Q: What is the target, and where does the binder sit?

A: It is dihydroneopterin aldolase from Haloferax. A 65-residue minibinder lays its helix against a helix near the target's N-terminus and an adjacent strand.

Q: Here is the target sequence: MVTDPQTACFEAGIKFGTLYHQFAGTPVSPESARSLERAMEESIENQPYCESVSVDILGDALEAELADSTADYTELTGRFMEVEMRIGYEGVTVKTRMEMEDGYPLMKLVSVE

And here is the starting binder: SLAGIKLKSFTAKGSTFTVDFQARGRDFRFDFYDPNAEKYSEEEKIIKLIQYSTQIWFRLARLLQ

Predicted complex (target, then binder):
Amino acid sequence: MVTDPQTACFEAGIKFGTLYHQFAGTPVSPESARSLERAMEESIENQPYCESVSVDILGDALEAELADSTADYTELTGRFMEVEMRIGYEGVTVKTRMEMEDGYPLMKLVSVE
Amino acid sequence: SLAGIKLKSFTAKGSTFTVDFQARGRDFRFDFYDPNAEKYSEEEKIIKLIQYSTQIWFRLARLLQ
Repeated sequence: MVTDPQTACFEAGIKFGTLYHQFAGTPVSPESARSLERAMEESIENQPYCESVSVDILGDALEAELADSTADYTELTGRFMEVEMRIGYEGVTVKTRMEMEDGYPLMKLVSVE
Repeated sequence: SLAGIKLKSFTAKGSTFTVDFQARGRDFRFDFYDPNAEKYSEEEKIIKLIQYSTQIWFRLARLLQ
């Protein structure tokens, strides 16, 4: 049988997959990063069981990427962002954080309460 | 998230984690290899589930194209 913590963790992984698939590859600049963060957060926070999403697009990393480029933007990928989520399901709260591993974005467990 | 996706079971047997879920009214089963699958504590298994559910989303997106 599936448990409530298992369901909460499954939801966290699915919602991260949704966030990444919807927004990875989106053009982003240091100037557009703040509004993009809000769009990403709100898009996912409207879904069932999602209590909060925190996206921080790393301005210094974007500036470094653009330093030797003629473009004023790059494509958003996991190396330019930090993502945290809080999922609530039937009284269980799961907190997770994205980390890049071998170029692959993985959601890691912070806590289950 | 994918509307209607629901975890049905998450089990470890031998060197395999199996995730059963329903999406769009259909049943799916994905297996994940881990030689320590039966040896993990329940907390360690939960950590694996988070990772597998993200992978499931990416694989499901390809299946539905």

What evidence supports the comparisons?

A: Structures and outcomes alike are computed predictions, with no measured affinities behind them. Each mutant is compared with the parent sequence, meaning the best design so far.

Q: What does S1D/L49S do? The binder's loop residue S1 hydrogen-bonds to target Q47, and its helix residue L49 rests against target Q6 and F10.

A: This mutant is a far poorer predicted binder and is set aside. It has no reliably modelled position on the target. Losing leucine's nonpolar surface may hurt, but either replacement could be responsible.

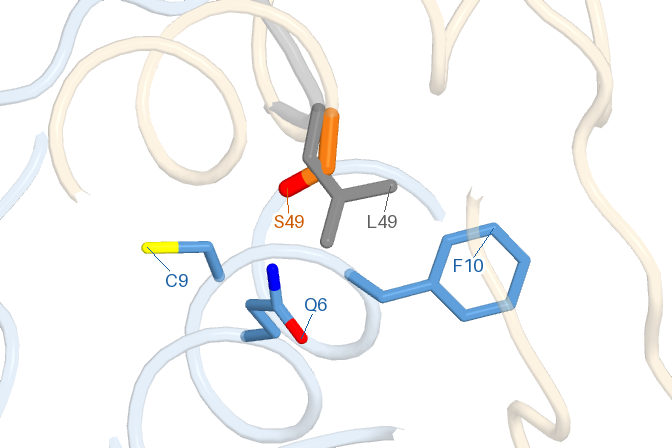
L49S is shown near target Q6, C9 and F10, with the old side chain gray, the new one orange and target residues blue. Only one of the repeated predictions is pictured each time, with dashes for its possible hydrogen bonds; the text follows the consensus of the predictions, so the two can differ.

Q: And L49M alone, at that same contact with target Q6 and F10?

A: It makes a poorer predicted binder, so leucine stays. Methionine touches target C9 and F10 but not Q6, and binder F58 loses target G17. A flexible, unbranched chain may fit less snugly here.

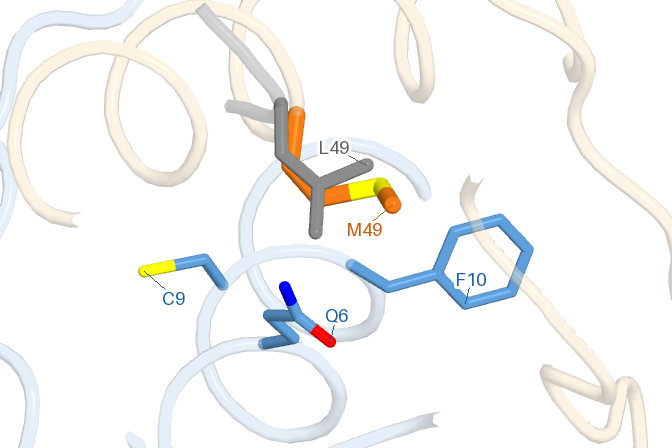
L49M is shown with target Q6, C9 and F10.

Q: What if L49Y puts a ring where leucine meets target Q6 and F10?

A: That too is a poorer predicted binder, and is dropped. Tyrosine hydrogen-bonds to target Q6 but leaves target F10, which also loses its contact with binder F21 and its hydrogen bond to binder S53. The new bond apparently cannot offset the disturbed packing.

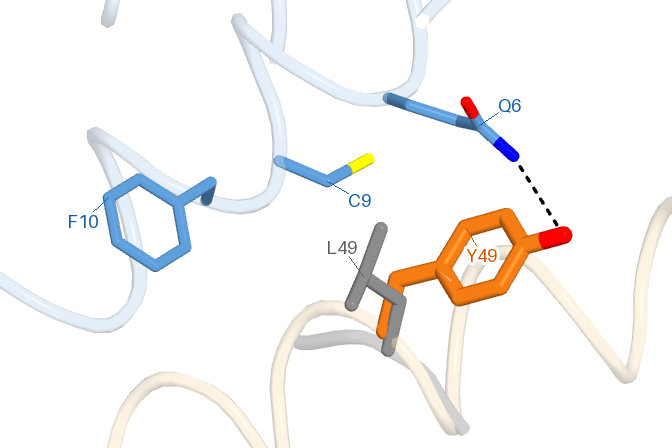
L49Y is shown with target Q6, C9 and F10.

Q: How about I50V/T54F in the binder helix? I50 touches target C9, M107 and L109, while T54 touches target F16 and hydrogen-bonds to the backbone of target G13.

A: Predicted binding is about the same, and the parent sequence stays. Valine keeps isoleucine's partners. Phenylalanine gives up the hydrogen bond but lies against target F16, G17, Y20 and M107, while binder L49, S53 and F58 lose interactions. Gains and losses may cancel, though neither replacement is isolated.

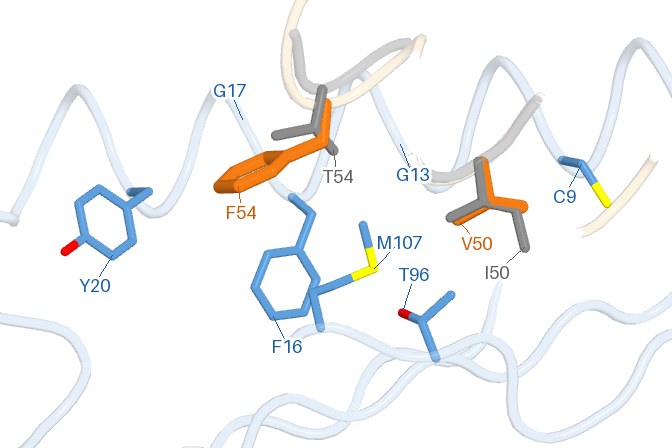
I50V/T54F is shown with target C9, G13, F16, G17, Y20 and M107.

Q: What about T54N, exchanging the threonine at target G13 and F16 for another polar residue?

A: The result is a poorer predicted binder, so threonine remains. Asparagine still touches target F16 but misses the G13 backbone. Its amide probably cannot reproduce the geometry of threonine's hydroxyl.

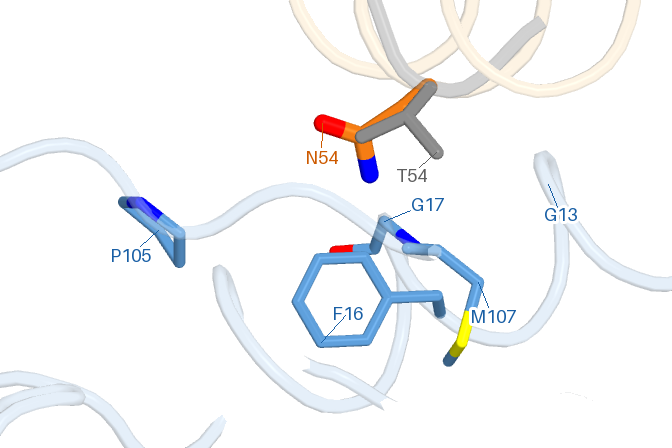
T54N is shown with target G13, F16, G17, P105 and M107.

Q: Binder I47, also in the helix, leans on target L109. What happens with I47E?

A: It is a far better predicted binder and becomes the parent sequence. Glutamate contacts target K108 and L109 and hydrogen-bonds to the L109 backbone, while binder E43 also reaches L109. The helix may settle better against this strand, though that does not show the charge or hydrogen bond is required.

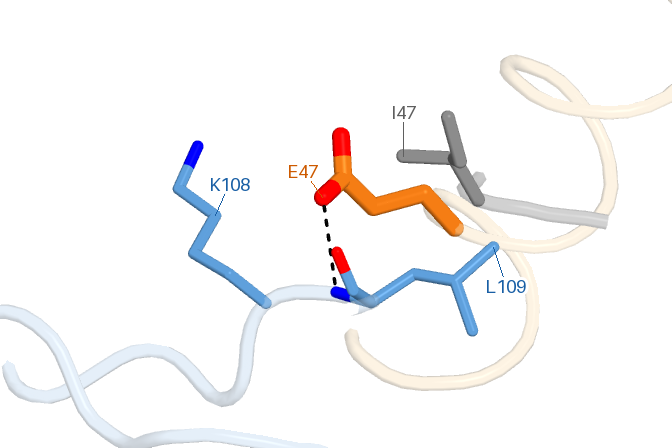
I47E is shown with target K108 and L109.

Q: The binder's own F10, on its first strand, touches target Q6. How does F10Q fare?

A: A far poorer predicted binder results, and phenylalanine stays. Glutamine only grazes target Q6. Binder E47 loses target K108 and its backbone hydrogen bond, and binder E43 loses target L109. Such spread suggests the ring helps hold the binder in position.

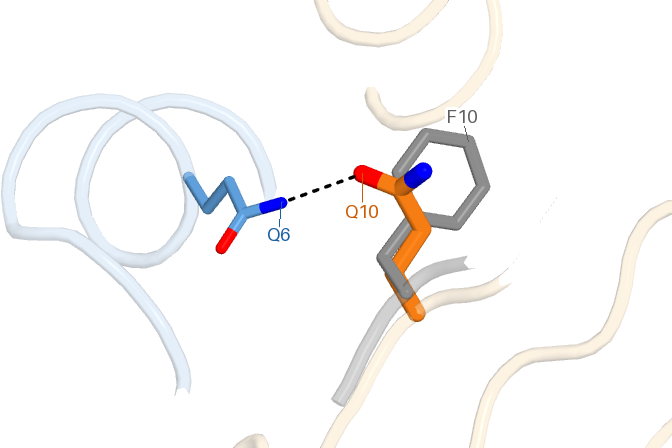
Binder F10Q is shown with target Q6.

Q: And W57Y? In this parent sequence, the helix tryptophan lies against target G17, T18 and H21.

A: This is a better predicted binder, and the replacement is carried forward. Tyrosine keeps those partners and adds target I14, while binder Q51 gains a hydrogen bond to the backbone of target M107. A smaller side chain may let the helix seat more comfortably.

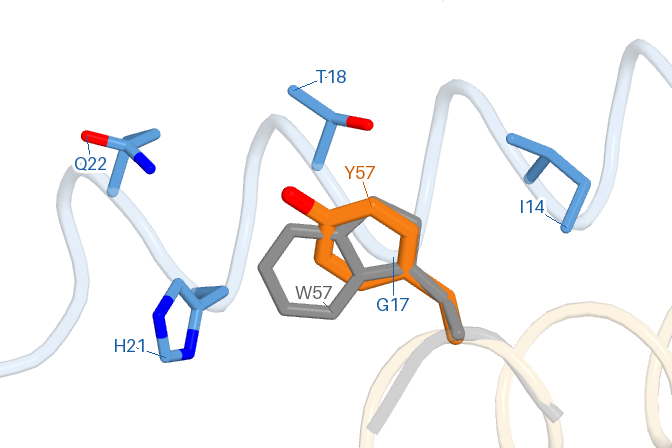
W57Y is shown with target I14, G17, T18, H21 and Q22.

Q: Binder S9, on the first strand, just brushes target V2. What does S9G do?

A: It gives a comparable predicted binder and is not kept. Glycine is just as marginal a partner for target V2, so the serine side chain probably contributes little.

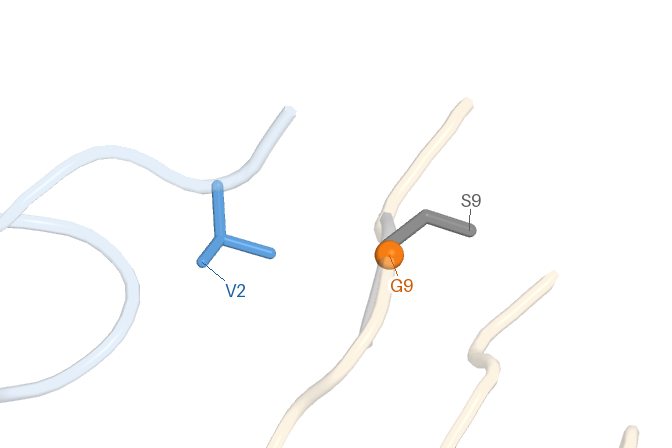
S9G is shown with target V2.

Q: What about L49F/S53V in the helix? Binder L49 now touches target Q6, and S53 touches target F10, G13 and I14.

A: The pair makes a far poorer predicted binder and is discarded. Phenylalanine adds target C9 and F10, and valine keeps serine's partners. Extra bulk may crowd the two helices despite the added contacts, but the effect cannot be assigned to either replacement.

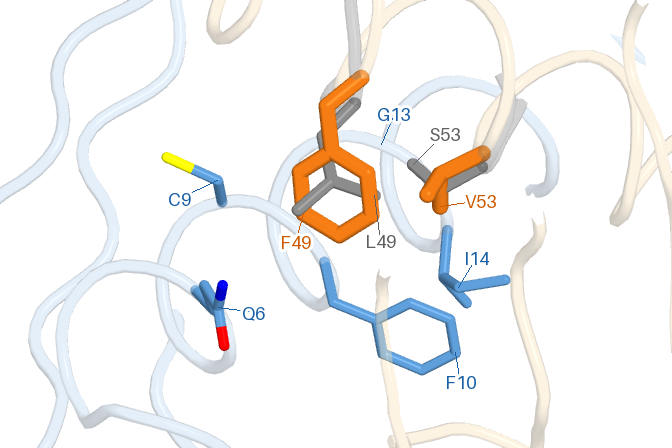
L49F/S53V is shown with target Q6, C9, F10, G13 and I14.

Q: Q65 ends the binder in a loop, with no consistent target contact. What comes of Q65T?

A: Predicted binding is essentially unchanged, so glutamine stays. Threonine finds no lasting partner either, which probably explains the indifference.

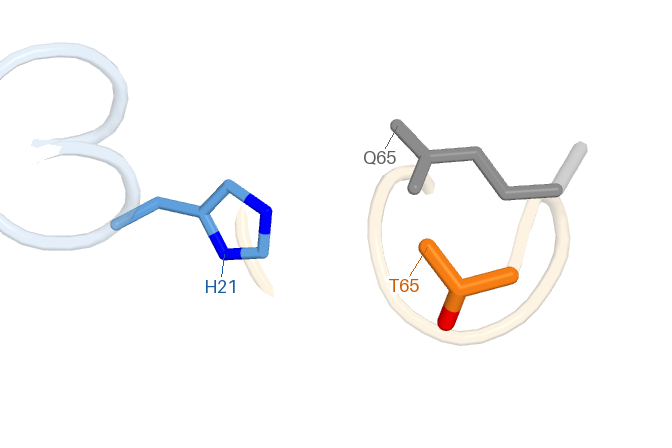
Q65T is shown with target H21.

Q: How does T54H do? The threonine currently bonds to the target G13 backbone and touches target F16 and G17.

A: It is a far poorer predicted binder and is dropped. Histidine keeps F16 and G17 but loses the bond. Binder Q51 also loses its bond to target M107, and binder F58 leaves target G17 and Y20. Like asparagine, histidine seems to sacrifice threonine's bond without the broad packing that phenylalanine offers in return.

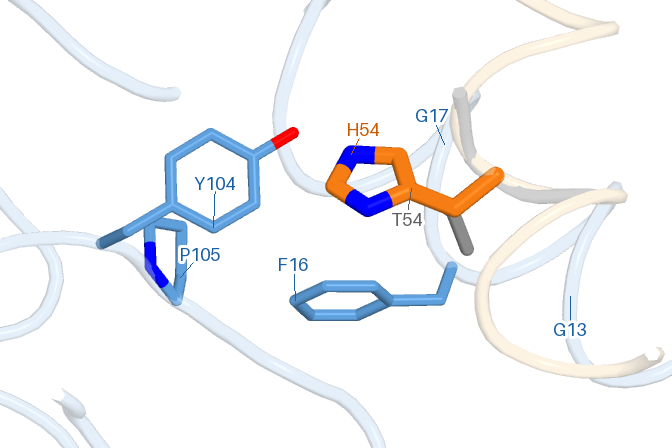
T54H is shown with target G13, F16, G17, Y104 and P105.

Q: And F21V/I46L? Binder F21, on the second strand, touches target F10, and I46, in the helix, touches target P5, Q6 and C9.

A: Together they give a better predicted binder, which becomes the parent sequence. Both new residues keep the same partners, and binder E43 loses target L109. The contacts do not explain the gain, and neither replacement can be credited alone.

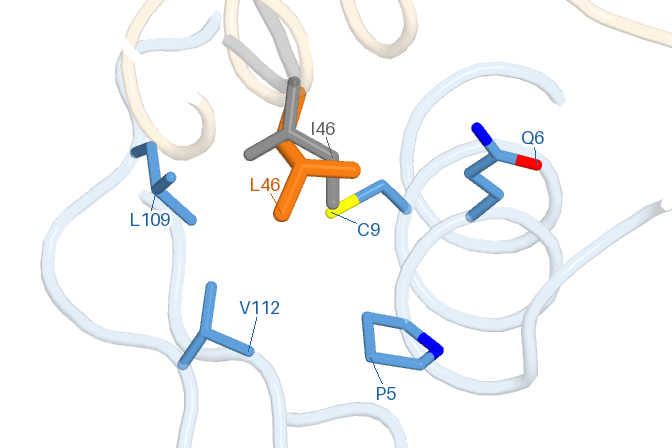
I46L is shown with target P5, Q6, C9, L109 and V112.

Q: What does S53A do where the helix serine faces target F10, G13 and I14?

A: The mutant is a similar predicted binder, so serine is retained. Alanine touches the same residues, suggesting that a small side chain suffices without a hydroxyl.

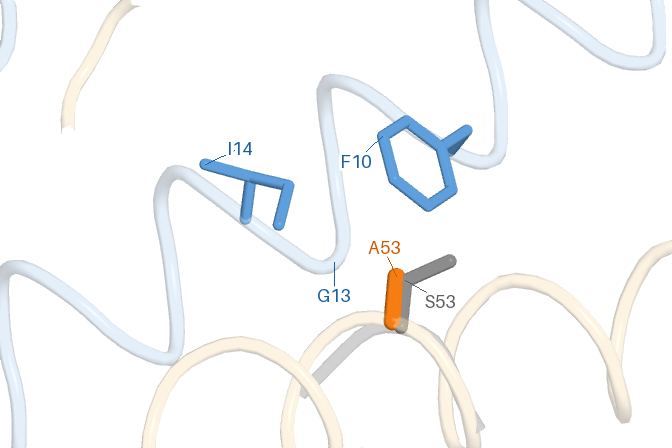
S53A is shown with target F10, G13 and I14.

Q: Binder E47 touches target K108 and L109 and bonds to the L109 backbone. What if E47Q removes its charge?

A: Predicted binding stays level, and the parent sequence stands. Glutamine keeps only target K108. Binder Q51 loses its bond to target M107, while binder E43 regains target L109. The charge appears dispensable here.

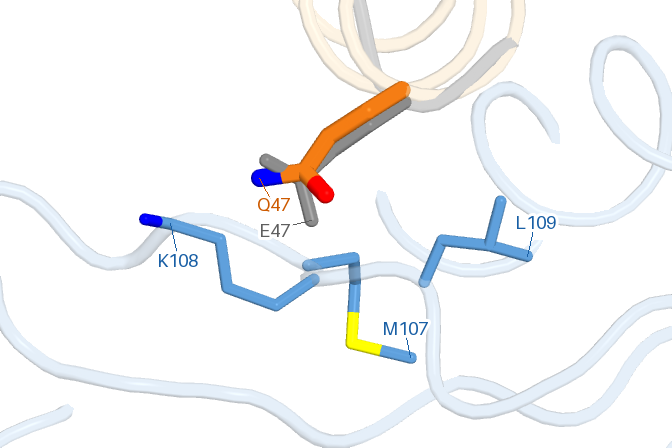
E47Q is shown with target M107, K108 and L109.

Q: And E47V, putting a nonpolar residue at that contact with target K108 and L109?

A: It is also a comparable predicted binder and is not adopted. Valine touches only target L109, without the hydrogen bond, and binder E43 again reaches L109. Contacts therefore do not fully explain glutamate's large advantage over isoleucine, although the parent sequence has changed since that comparison.

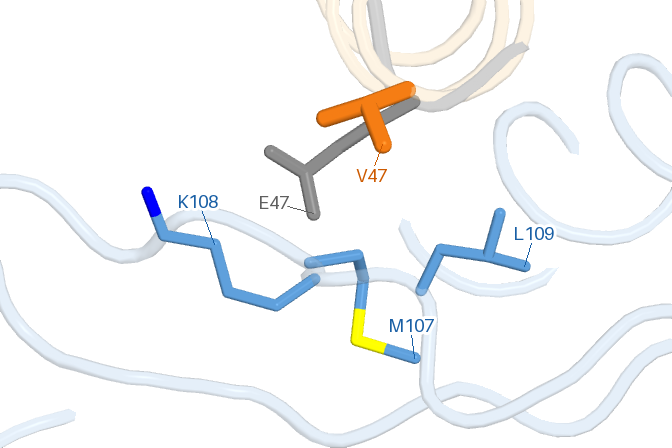
E47V is shown with target M107, K108 and L109.

Q: Binder Y57 spans target I14, G17, T18 and H21. What happens with Y57V?

A: There is little change in predicted binding, and tyrosine stays. Valine keeps only target I14 and G17. Reaching I14 without tryptophan's bulk may matter more than having a ring.

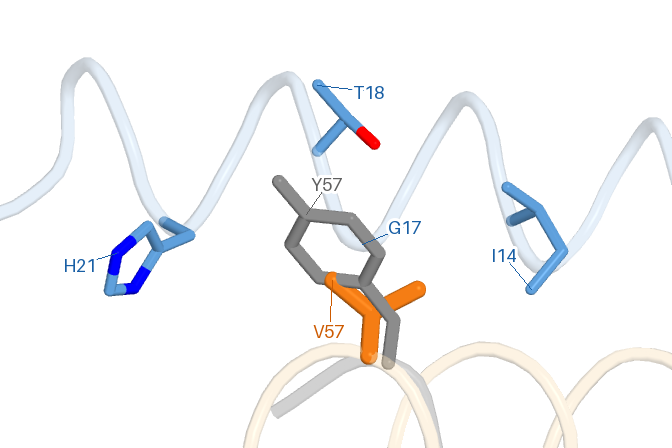
Y57V is shown with target I14, G17, T18 and H21.

Q: What about K13D, on the binder's first strand, where lysine has no stable target partner?

A: It yields an equivalent predicted binder and is not carried forward. Aspartate also makes no sustained contact, so the charge reversal is probably too remote to matter.

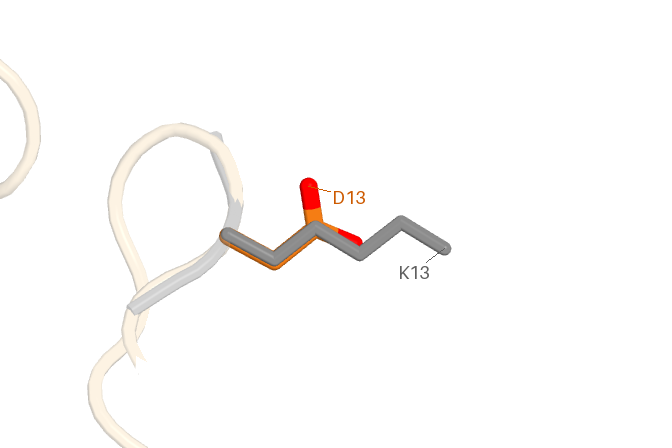
K13D is shown with no target residue near enough to draw.

Q: Which design is best overall?

A: The one carrying F21V/I46L/I47E/W57Y is a far better predicted binder than the start, with a confidently modelled interface.

Its sequence is: SLAGIKLKSFTAKGSTFTVDVQARGRDFRFDFYDPNAEKYSEEEKLEKLIQYSTQIYFRLARLLQ

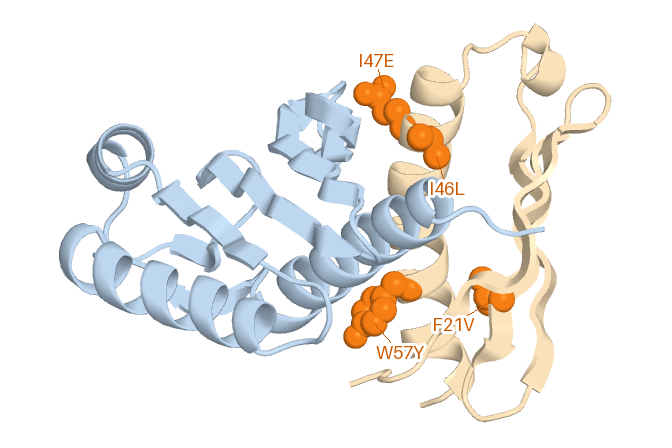
The whole final complex is shown with the target pale blue, the binder pale orange and side chains that differ from the start as orange spheres.

Q: What does this target want from a binder?

A: The predictions favor nonpolar cover over the target helix around Q6, C9 and F10, supplied by binder I5, L7, F10, V21, L46, L49 and I50. Within that group, they prefer phenylalanine at 10, leucine at 49, and V21 with L46 as a pair.

Facing target G13 and G17, they favor a small serine or alanine at binder position 53, threonine at 54 for its backbone hydrogen bond, and tyrosine or valine at 57. Phenylalanine at 54 is tolerated alongside I50V. Binder F58 and A61 extend the cover to target H21. Along the target strand, binder E47 and Q51 bond to the backbone, though glutamine or valine serves about as well at 47.

The predictions argue against methionine or tyrosine at binder position 49, enlarging 49 and 53 together, asparagine or histidine at 54, and glutamine at 10. Binder positions 9, 13 and 65 tolerate the replacements tried.